Client: Which surface of the target, a PadR-family transcription regulator domain from Gemmatimonadota, does this nanobody cover? Here are the sequences.

Target: MSPVRLTHATALILQALASGSRHGFQIMDVTGLASGTVYPVLRRLEREKAVASEWEDEDAAHEAGRRRRRIYGLTPSGQLLAEQARQRLAATQRVLAGGALGSMGPNGGRGG

Starting nanobody: EVQLVESGGGLVQAGGSLRLSCVASGITIRDKWMAWYRQPPGNERDWVATILVRSKYYADSVKGRFTVSRDNAKNTLYLQMNSLEPEDTATYYCWDNYSKIWGQGTLVTVSS

Predicted starting complex, target first:
């Protein structure tokens, strides 16, 4: 946890990957974040080994009639981080909705 | 409809080998992030191995003994398990991160 800051943008990008997004445009579409936020976060997560990326298979791209795309995915450590991010986002949502439900305690989700 | 069907499990003595297969239908597994998980009796599912396009990742407990691979022509994911130990006893599942589908699993029992 401590080497990777879980900013709101980082948490959203981790959720997009956990939910099946594989390409920069899919991640932008799902999160609502601009490329100027998404790609730097992906690069940082890759340096920190929470994300891996590879070019798609050339034959697959050719069969689809398009250029190769960069495919992103969560590493095993990234999957753990994504679960922590999910818990943090869920806790935040409960606090933001909290006028109806009351405040959660400091650990209203793991780490979050 | 996406289906993942595992096979190849069975009873084997410690030190032995098995190859598990996971035949996919309803999706093409080329370039997809595919994984093997296992669930020891009475325990939660544990991650075993992941394959992206070409990159392979392994849990420390199986590194050097297990190999994940893919045959795109047969739309099949494999797990070659060598030097099996009793702690490898589990039901093994293949998993597609994007469809979030599990198969029924295939039981591996390693006797000492």
């Amino acid at each position: 946890m401590s080497p990777v800051r879980l900013t709101h943008a980082t948490a959203l990008i981790l959720q997009a990957l956990a939910s099946g997004s594989r390409h920069g445009f899919q991640i932008m579409d799902v999160t609502g974040l601009a490329s100027g936020t998404v790609y730097p976060v992906l690069r940082r997560l890759e340096r920190e080994k929470a994300v891996a990326s590879e070019w798609e298979d050339e034959d697959a791209a050719h069969e689809a009639g398009r250029r190769r795309r960069r495919i992103y995915g969560l590493t095993p450590s990234g999957q753990l981080l994504a679960e922590q991010a999910r818990q943090r986002l869920a806790a935040t949502q409960r606090v933001l909705a909290g006028g109806a439900l009351g405040s959660m305690g400091p650990n209203g989700g793991r780490g979050g | 409809e996406v289906q993942l069907v595992e096979s190849g499990g069975g009873l084997v003595q410690a030190g032995g080998s098995l190859r598990l297969s996971c035949v996919a239908s309803g999706i093409t597994i080329r370039d997809k992030w595919m994984a093997w998980y296992r669930q020891p009796p009475g325990n939660e599912r544990d991650w075993v191995a992941t394959i992206l396009v070409r990159s392979k990742y392994y849990a420390d407990s199986v590194k050097g003994r297990f190999t994940v691979s893919r045959d795109n022509a047969k739309n099949t994911l494999y797990l070659q398990m060598n030097s099996l130990e009793p702690e490898d006893t589990a039901t093994y599942y293949c998993w597609d991160n994007y469809s979030k589908i599990w198969g029924q699993g295939t039981l591996v029992t390693v006797s000492s």

Consultant: It covers the strands at Ala52 to Trp55 and Ile71 to Leu74, a loop carrying Arg22, and an acidic stretch from Glu56 to Glu63. Numbering is sequential along each chain, without an antibody scheme. Every structure and binding outcome here is a computational prediction, not a measurement.

Client: What does K32N+N97Q do to the nanobody?

Consultant: Computed binding goes up, making this variant the current lead. In CDR1, Lys32 sits near the target's Arg22, positive against positive, whereas neutral Asn32 hydrogen-bonds to it. In CDR3, Asn97 only grazes the target, while the longer Gln97 reaches target Gly73 and Leu74 and bonds to the latter's backbone. Binder Tyr98 also gains a backbone hydrogen bond with target Tyr72. Either replacement, or both, could be responsible.

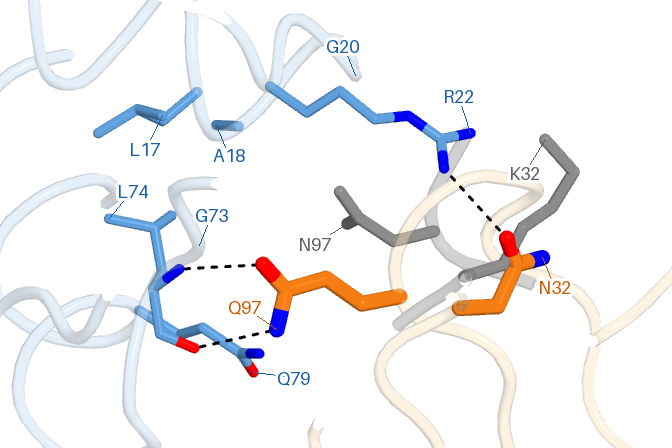
K32N+N97Q near target Arg22, Gly73 and Leu74, with old side chains gray, new ones orange and target residues blue. Dashes in these pictures mark polar contacts in a single prediction; the description keeps to bonds found in a majority of the models.

Client: And V53H+W95D?

Consultant: It ranks worse than the current lead, with no reliable placement on the target. Val53 in CDR2 normally lies against target Glu54, Glu56 and Asp57, and Trp95 in CDR3 against target Gln79. Histidine may crowd the first site, or aspartate may leave the second uncovered.

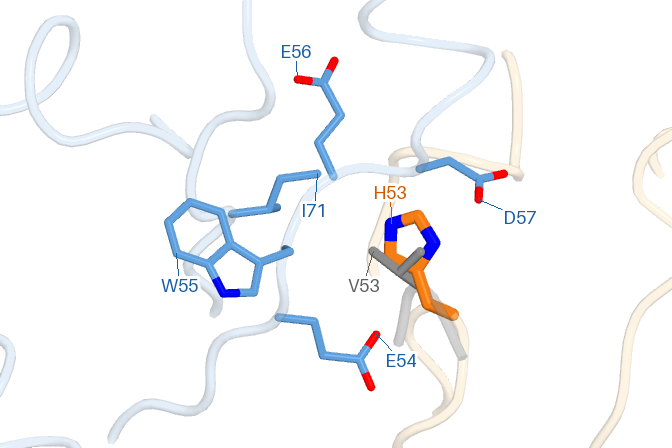
V53H beside target Glu54, Glu56 and Asp57.

Client: How does S55Q compare?

Consultant: Predicted affinity is about the same, so Ser55 stays. This CDR2 serine hydrogen-bonds to target Glu54 through both backbone and side chain. Glutamine keeps the backbone bond and trades the other for simple contact, suggesting that the side-chain bond is dispensable.

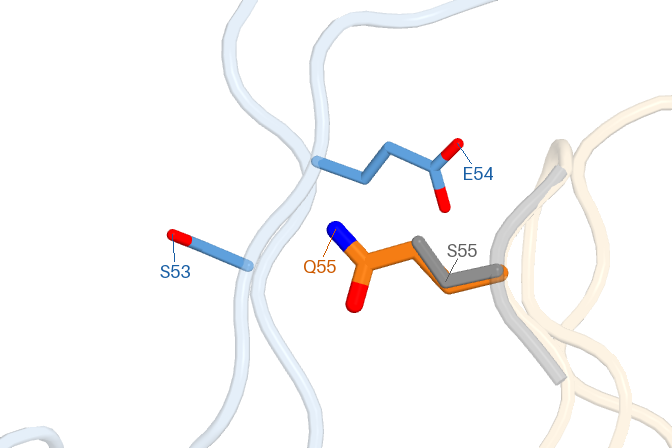
S55Q beside target Ser53 and Glu54.

Client: What about D31Y?

Consultant: The calculation disfavors it and finds no dependable binding arrangement. Asp31 in CDR1 nestles among target Glu56, Asp57 and Ile71, bonding to the Asp57 backbone. An aromatic ring is probably too bulky there.

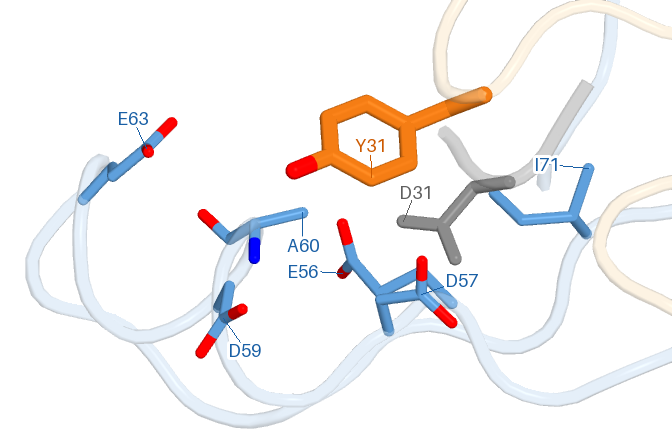
D31Y among target Glu56, Asp57 and Ile71.

Client: What happens with K100V?

Consultant: The ranking is essentially unchanged, and Lys100 is kept. Its hydrogen bond from CDR3 to the backbone of target Ala18 gives way to valine resting on target Ser19, while binder Arg54 loses some contact with target Glu54. The lysine's bond apparently matters little.

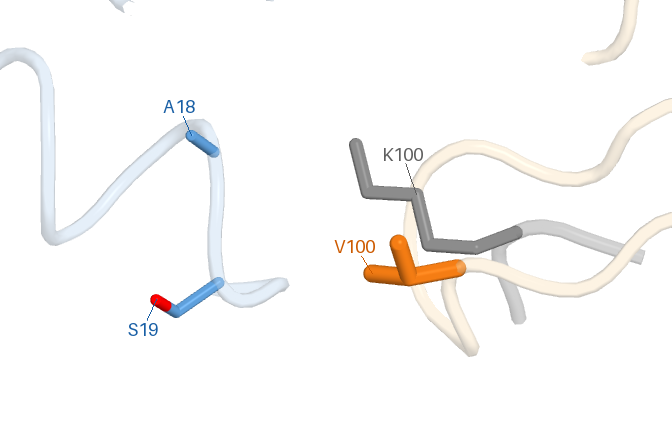
K100V next to target Ala18 and Ser19.

Client: And Q97R+Y98D?

Consultant: This variant is less likely to bind, by the model, and its position is uncertain. It replaces both Gln97, which bonds to the target's Leu74 backbone, and Tyr98, which covers target Gly20 and Arg22. Aspartate might seem a natural partner for arginine, but it lacks the ring's broad surface. Neither replacement can be blamed separately.

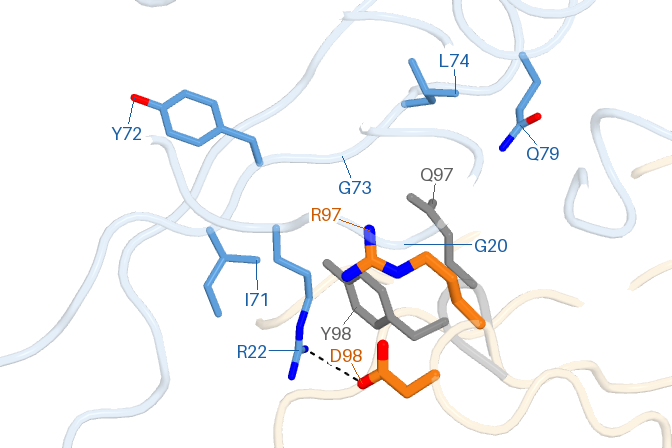
Q97R+Y98D near target Gly20, Arg22, Gly73 and Leu74.

Client: What does S55T give?

Consultant: Computed binding holds level, and the current lead stands. Threonine retains a hydroxyl and reproduces serine's hydrogen bonds to target Glu54, with no evident benefit from its extra methyl.

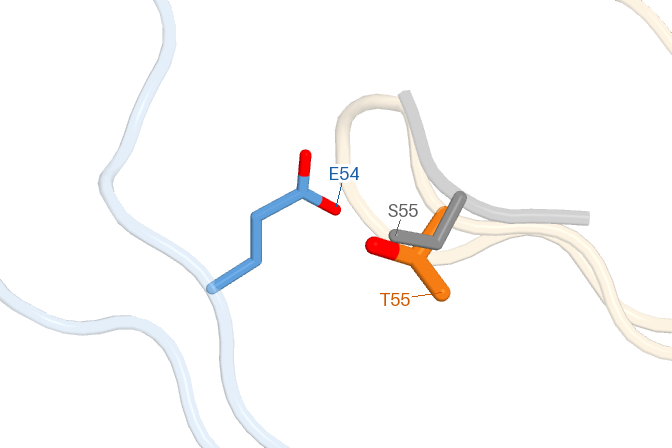
S55T beside target Glu54.

Client: How does W33Y fare?

Consultant: Predicted affinity is higher, and this becomes the current lead. Trp33 in CDR1 lies across the target's strands without hydrogen-bonding to them. Tyrosine keeps most of that coverage and bonds to the backbone of target Ala52, Glu54 and Ile71. A smaller ring with a hydroxyl seems to suit this mix of flat surface and accessible backbone. Meanwhile, binder Lys100 shifts from target Ala18 to Ser19, and binder Val53 loses touch with target Asp57.

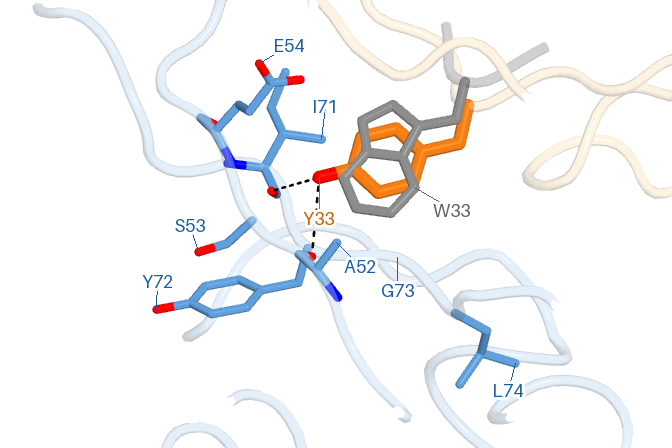
W33Y against target Ala52, Glu54, Ile71, Tyr72 and Gly73.

Client: What about R30K+K100W?

Consultant: It ranks far worse, and the model cannot settle on a complex. Arg30 in CDR1 lies along target Asp57 and Ala60 and forms a salt bridge with Glu63. Lysine keeps the charge but has less reach and hydrogen-bonding capacity. Alternatively, Trp100 may be too large beside target Ser19.

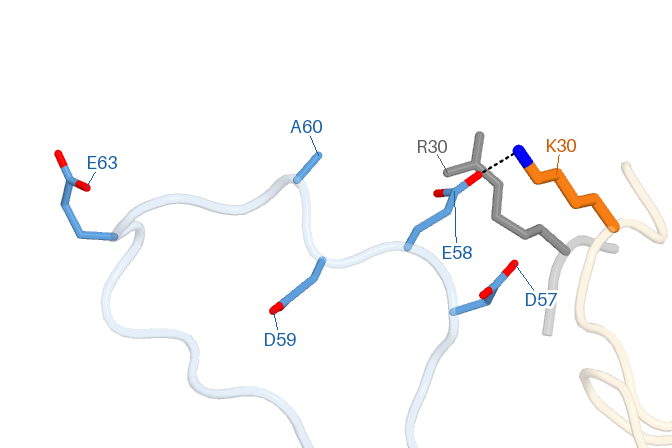
R30K near target Asp57, Ala60 and Glu63.

Client: And L52W+Q97R?

Consultant: Computed binding drops sharply, leaving no trustworthy placement. Leu52 in CDR2 rests against target Glu54, where tryptophan needs much more room. Arg97 may also disturb glutamine's fit at target Gly73 and Leu74, though it again appears only alongside another replacement.

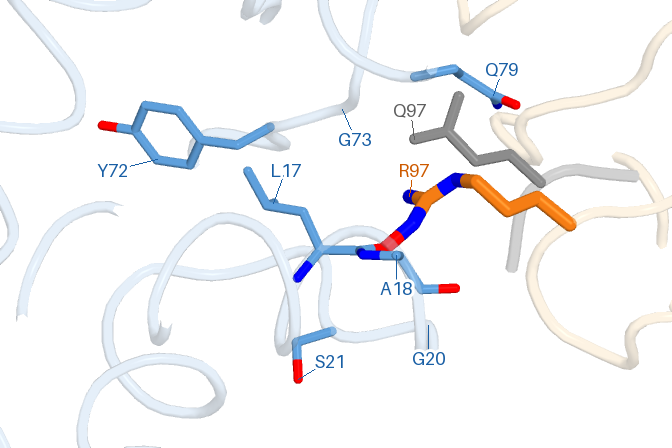
Q97R near target Tyr72, Gly73 and Gln79.

Client: What comes of S55R+W95Q?

Consultant: Predicted affinity is lower. Arg55 keeps the backbone bond to target Glu54 but forms no salt bridge, and Gln95 loses tryptophan's contact with target Gln79. Binder Tyr33 and Gln97 also lose part of their hold on the strands. Since position 55 tolerates glutamine and threonine, losing Trp95 is the likelier cause, though that is an inference.

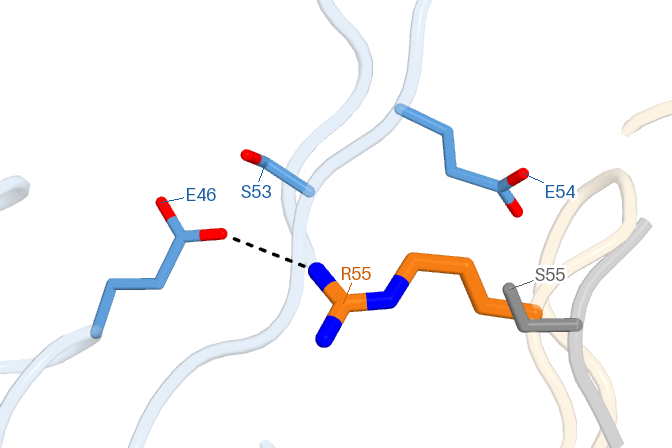
S55R beside target Ser53 and Glu54.

Client: How about Y98N?

Consultant: The calculation disfavors this variant. Asparagine still touches target Arg22 but gives up Gly20 and the bond to the Tyr72 backbone. Binder Tyr33 loses its contacts with target Ala52 and Glu54, and Gln97 its contact with target Gly73, so the tyrosine probably helps seat other parts of the binder too.

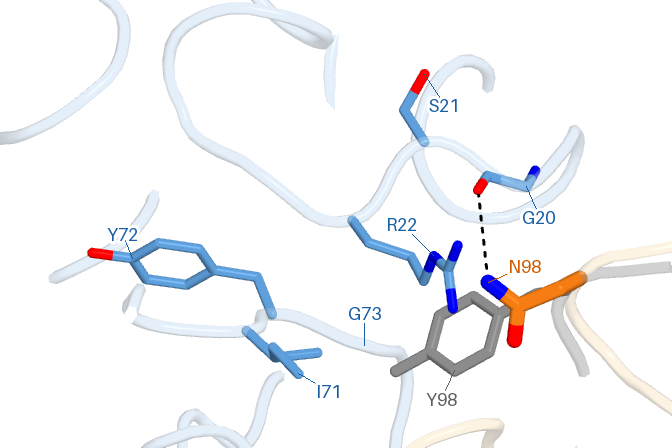
Y98N near target Gly20, Arg22 and Tyr72.

Client: What is the effect of Y57L?

Consultant: It ranks better and takes over as the current lead. Tyr57 in CDR2 has no persistent target contact by this stage, and leucine merely brushes target Thr75. The contacts do not explain the gain.

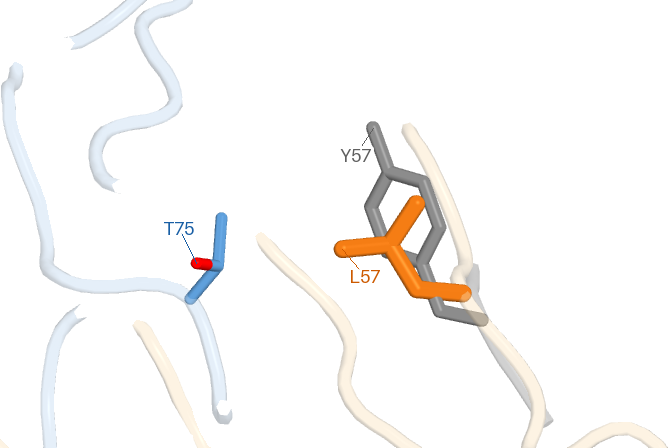
Y57L near target Thr75.

Client: And V53I+Y98N?

Consultant: By the model, it is much less likely to bind. Ile53 lacks valine's backbone bond to target Glu54 and its contact with Asp57, while Asn98 hardly reaches target Gly20 and Arg22. Binder Asp31 and Gln97 lose contact with target Ile71 and Gly73, respectively. Y98N is already disfavored alone, but the larger drop hints that isoleucine fits poorly too.

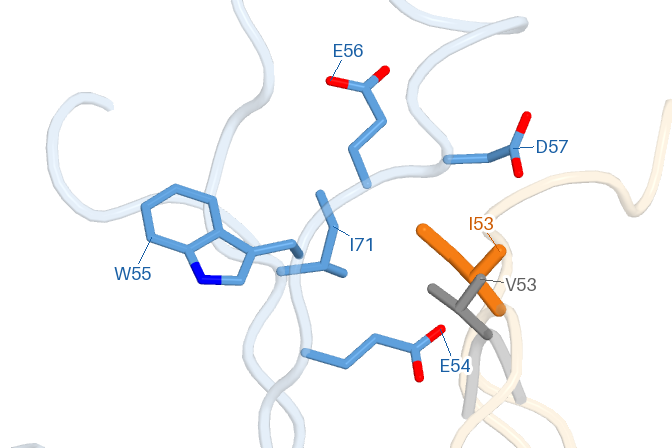
V53I beside target Glu54, Glu56 and Asp57.

Client: What does D31N+R54Y do?

Consultant: Computed binding rises, and both replacements enter the current lead. Asn31 preserves aspartate's contacts without placing a negative charge near target Glu56 and Asp57. In CDR2, Tyr54 gives up arginine's salt bridge to target Glu54 and its bond to the Trp55 backbone, but keeps the backbone bond to Glu54 and gains a hydrogen bond to Asp57. It also removes a positive charge near target Arg68. Less repulsion is a plausible explanation, though the two contributions cannot be separated.

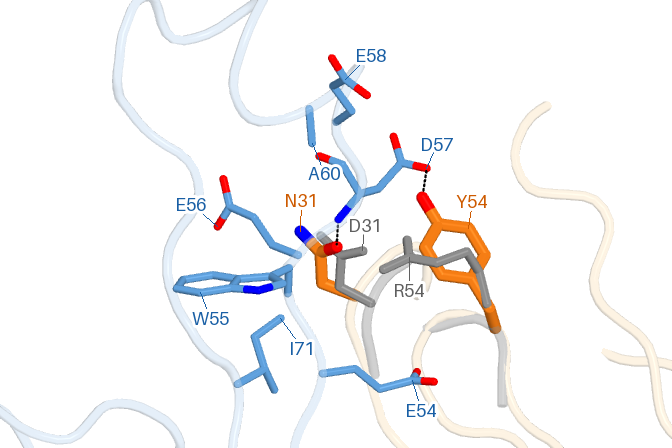
D31N+R54Y near target Glu54, Glu56, Asp57 and Ile71.

Client: What about L52D+Y54R?

Consultant: It is strongly disfavored by the calculation, with no credible docking arrangement. Asp52 would put a negative charge where leucine meets target Glu54, and Arg54 removes tyrosine's bond to target Asp57. Earlier leads accommodate Arg54, so suspicion falls mainly on the aspartate.

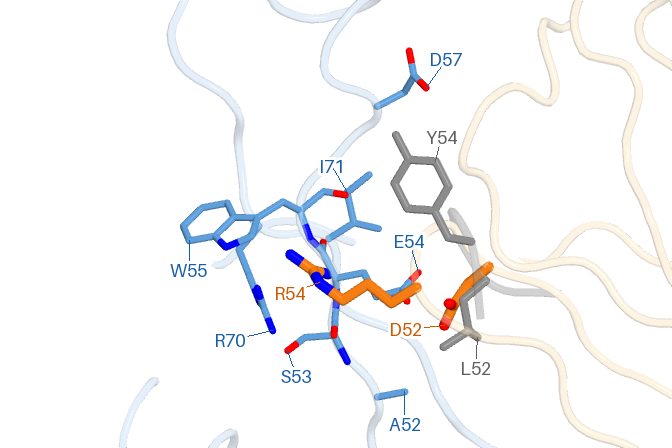
L52D+Y54R laid onto the earlier design's pose, near target Glu54 and Asp57.

Client: How does L52I compare?

Consultant: Predicted affinity is far lower. Isoleucine still touches target Glu54, but binder Tyr33 moves toward target Leu74, losing Ala52 and its bonds to the Glu54 and Ile71 backbone. Branching closer to the main chain may unseat that tyrosine.

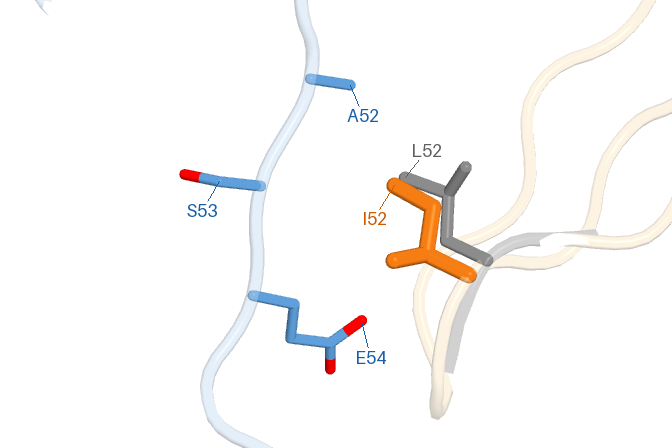
L52I beside target Ala52, Ser53 and Glu54.

Client: And L52M?

Consultant: It ranks much worse. Methionine spreads over target Ala52, Ser53 and Glu54, but the nanobody shifts. Despite new contacts elsewhere, binder Arg30 loses target Asp57, Ala60 and the Glu63 salt bridge. Leucine's particular shape seems to matter more than extra local contact.

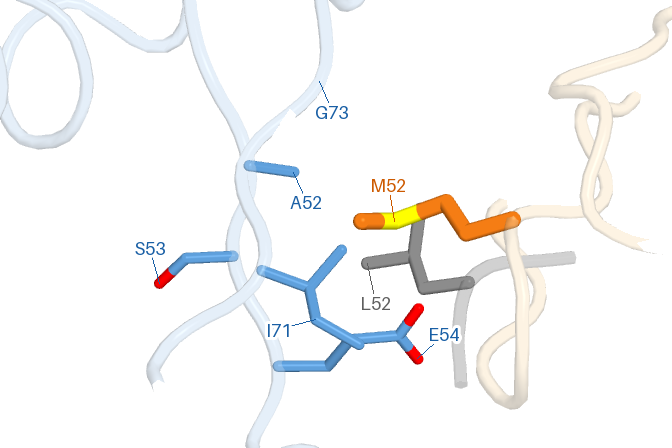
L52M beside target Ala52, Ser53 and Glu54.

Client: What happens with R30M?

Consultant: Computed binding falls steeply, and the complex becomes poorly defined. Methionine offers a long side chain to lie along target Asp57 and Ala60, but cannot form arginine's salt bridge with Glu63. That suggests the charged tip is important.

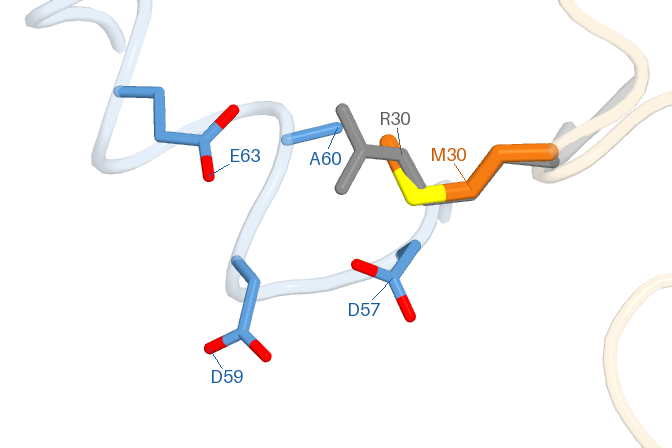
R30M laid onto the earlier design's pose, near target Asp57, Ala60 and Glu63.

Client: Which design comes out best overall?

Consultant: The one carrying D31N+K32N+W33Y+R54Y+Y57L+N97Q. It ranks far better than the start, with a confidently predicted interface.

Final nanobody: EVQLVESGGGLVQAGGSLRLSCVASGITIRNNYMAWYRQPPGNERDWVATILVYSKLYADSVKGRFTVSRDNAKNTLYLQMNSLEPEDTATYYCWDQYSKIWGQGTLVTVSS

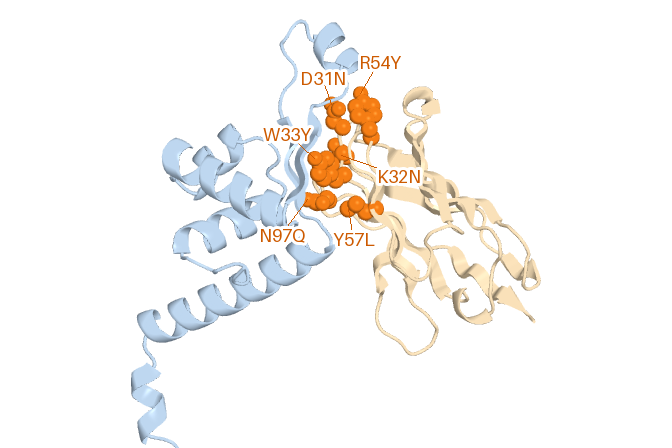
The whole final complex, with the target pale blue, the binder pale orange and side chains that differ from the start as orange spheres.

Client: What does this target want from a binder?

Consultant: The predictions favor Tyr33 lying across the target's strands and bonding to their backbone, Leu52 against target Glu54, and Arg30 reaching target Glu63. They also favor Tyr98 over the target's Gly20 and Arg22. Support from paired replacements points to neutral asparagines at binder positions 31 and 32, Tyr54 bonding to target Asp57, Gln97 bonding to the target's Leu74 backbone, and keeping compact Val53 and broad Trp95. Binder positions 55 and 100 tolerate some variation, and leucine is preferred to tyrosine at 57 for unclear reasons.

The predictions argue against like charges facing the target's Arg22 or acidic stretch, a bulky ring at binder position 31, and giving up Arg30 or Tyr98. They also argue against replacing Leu52, even with residues as similar as isoleucine or methionine.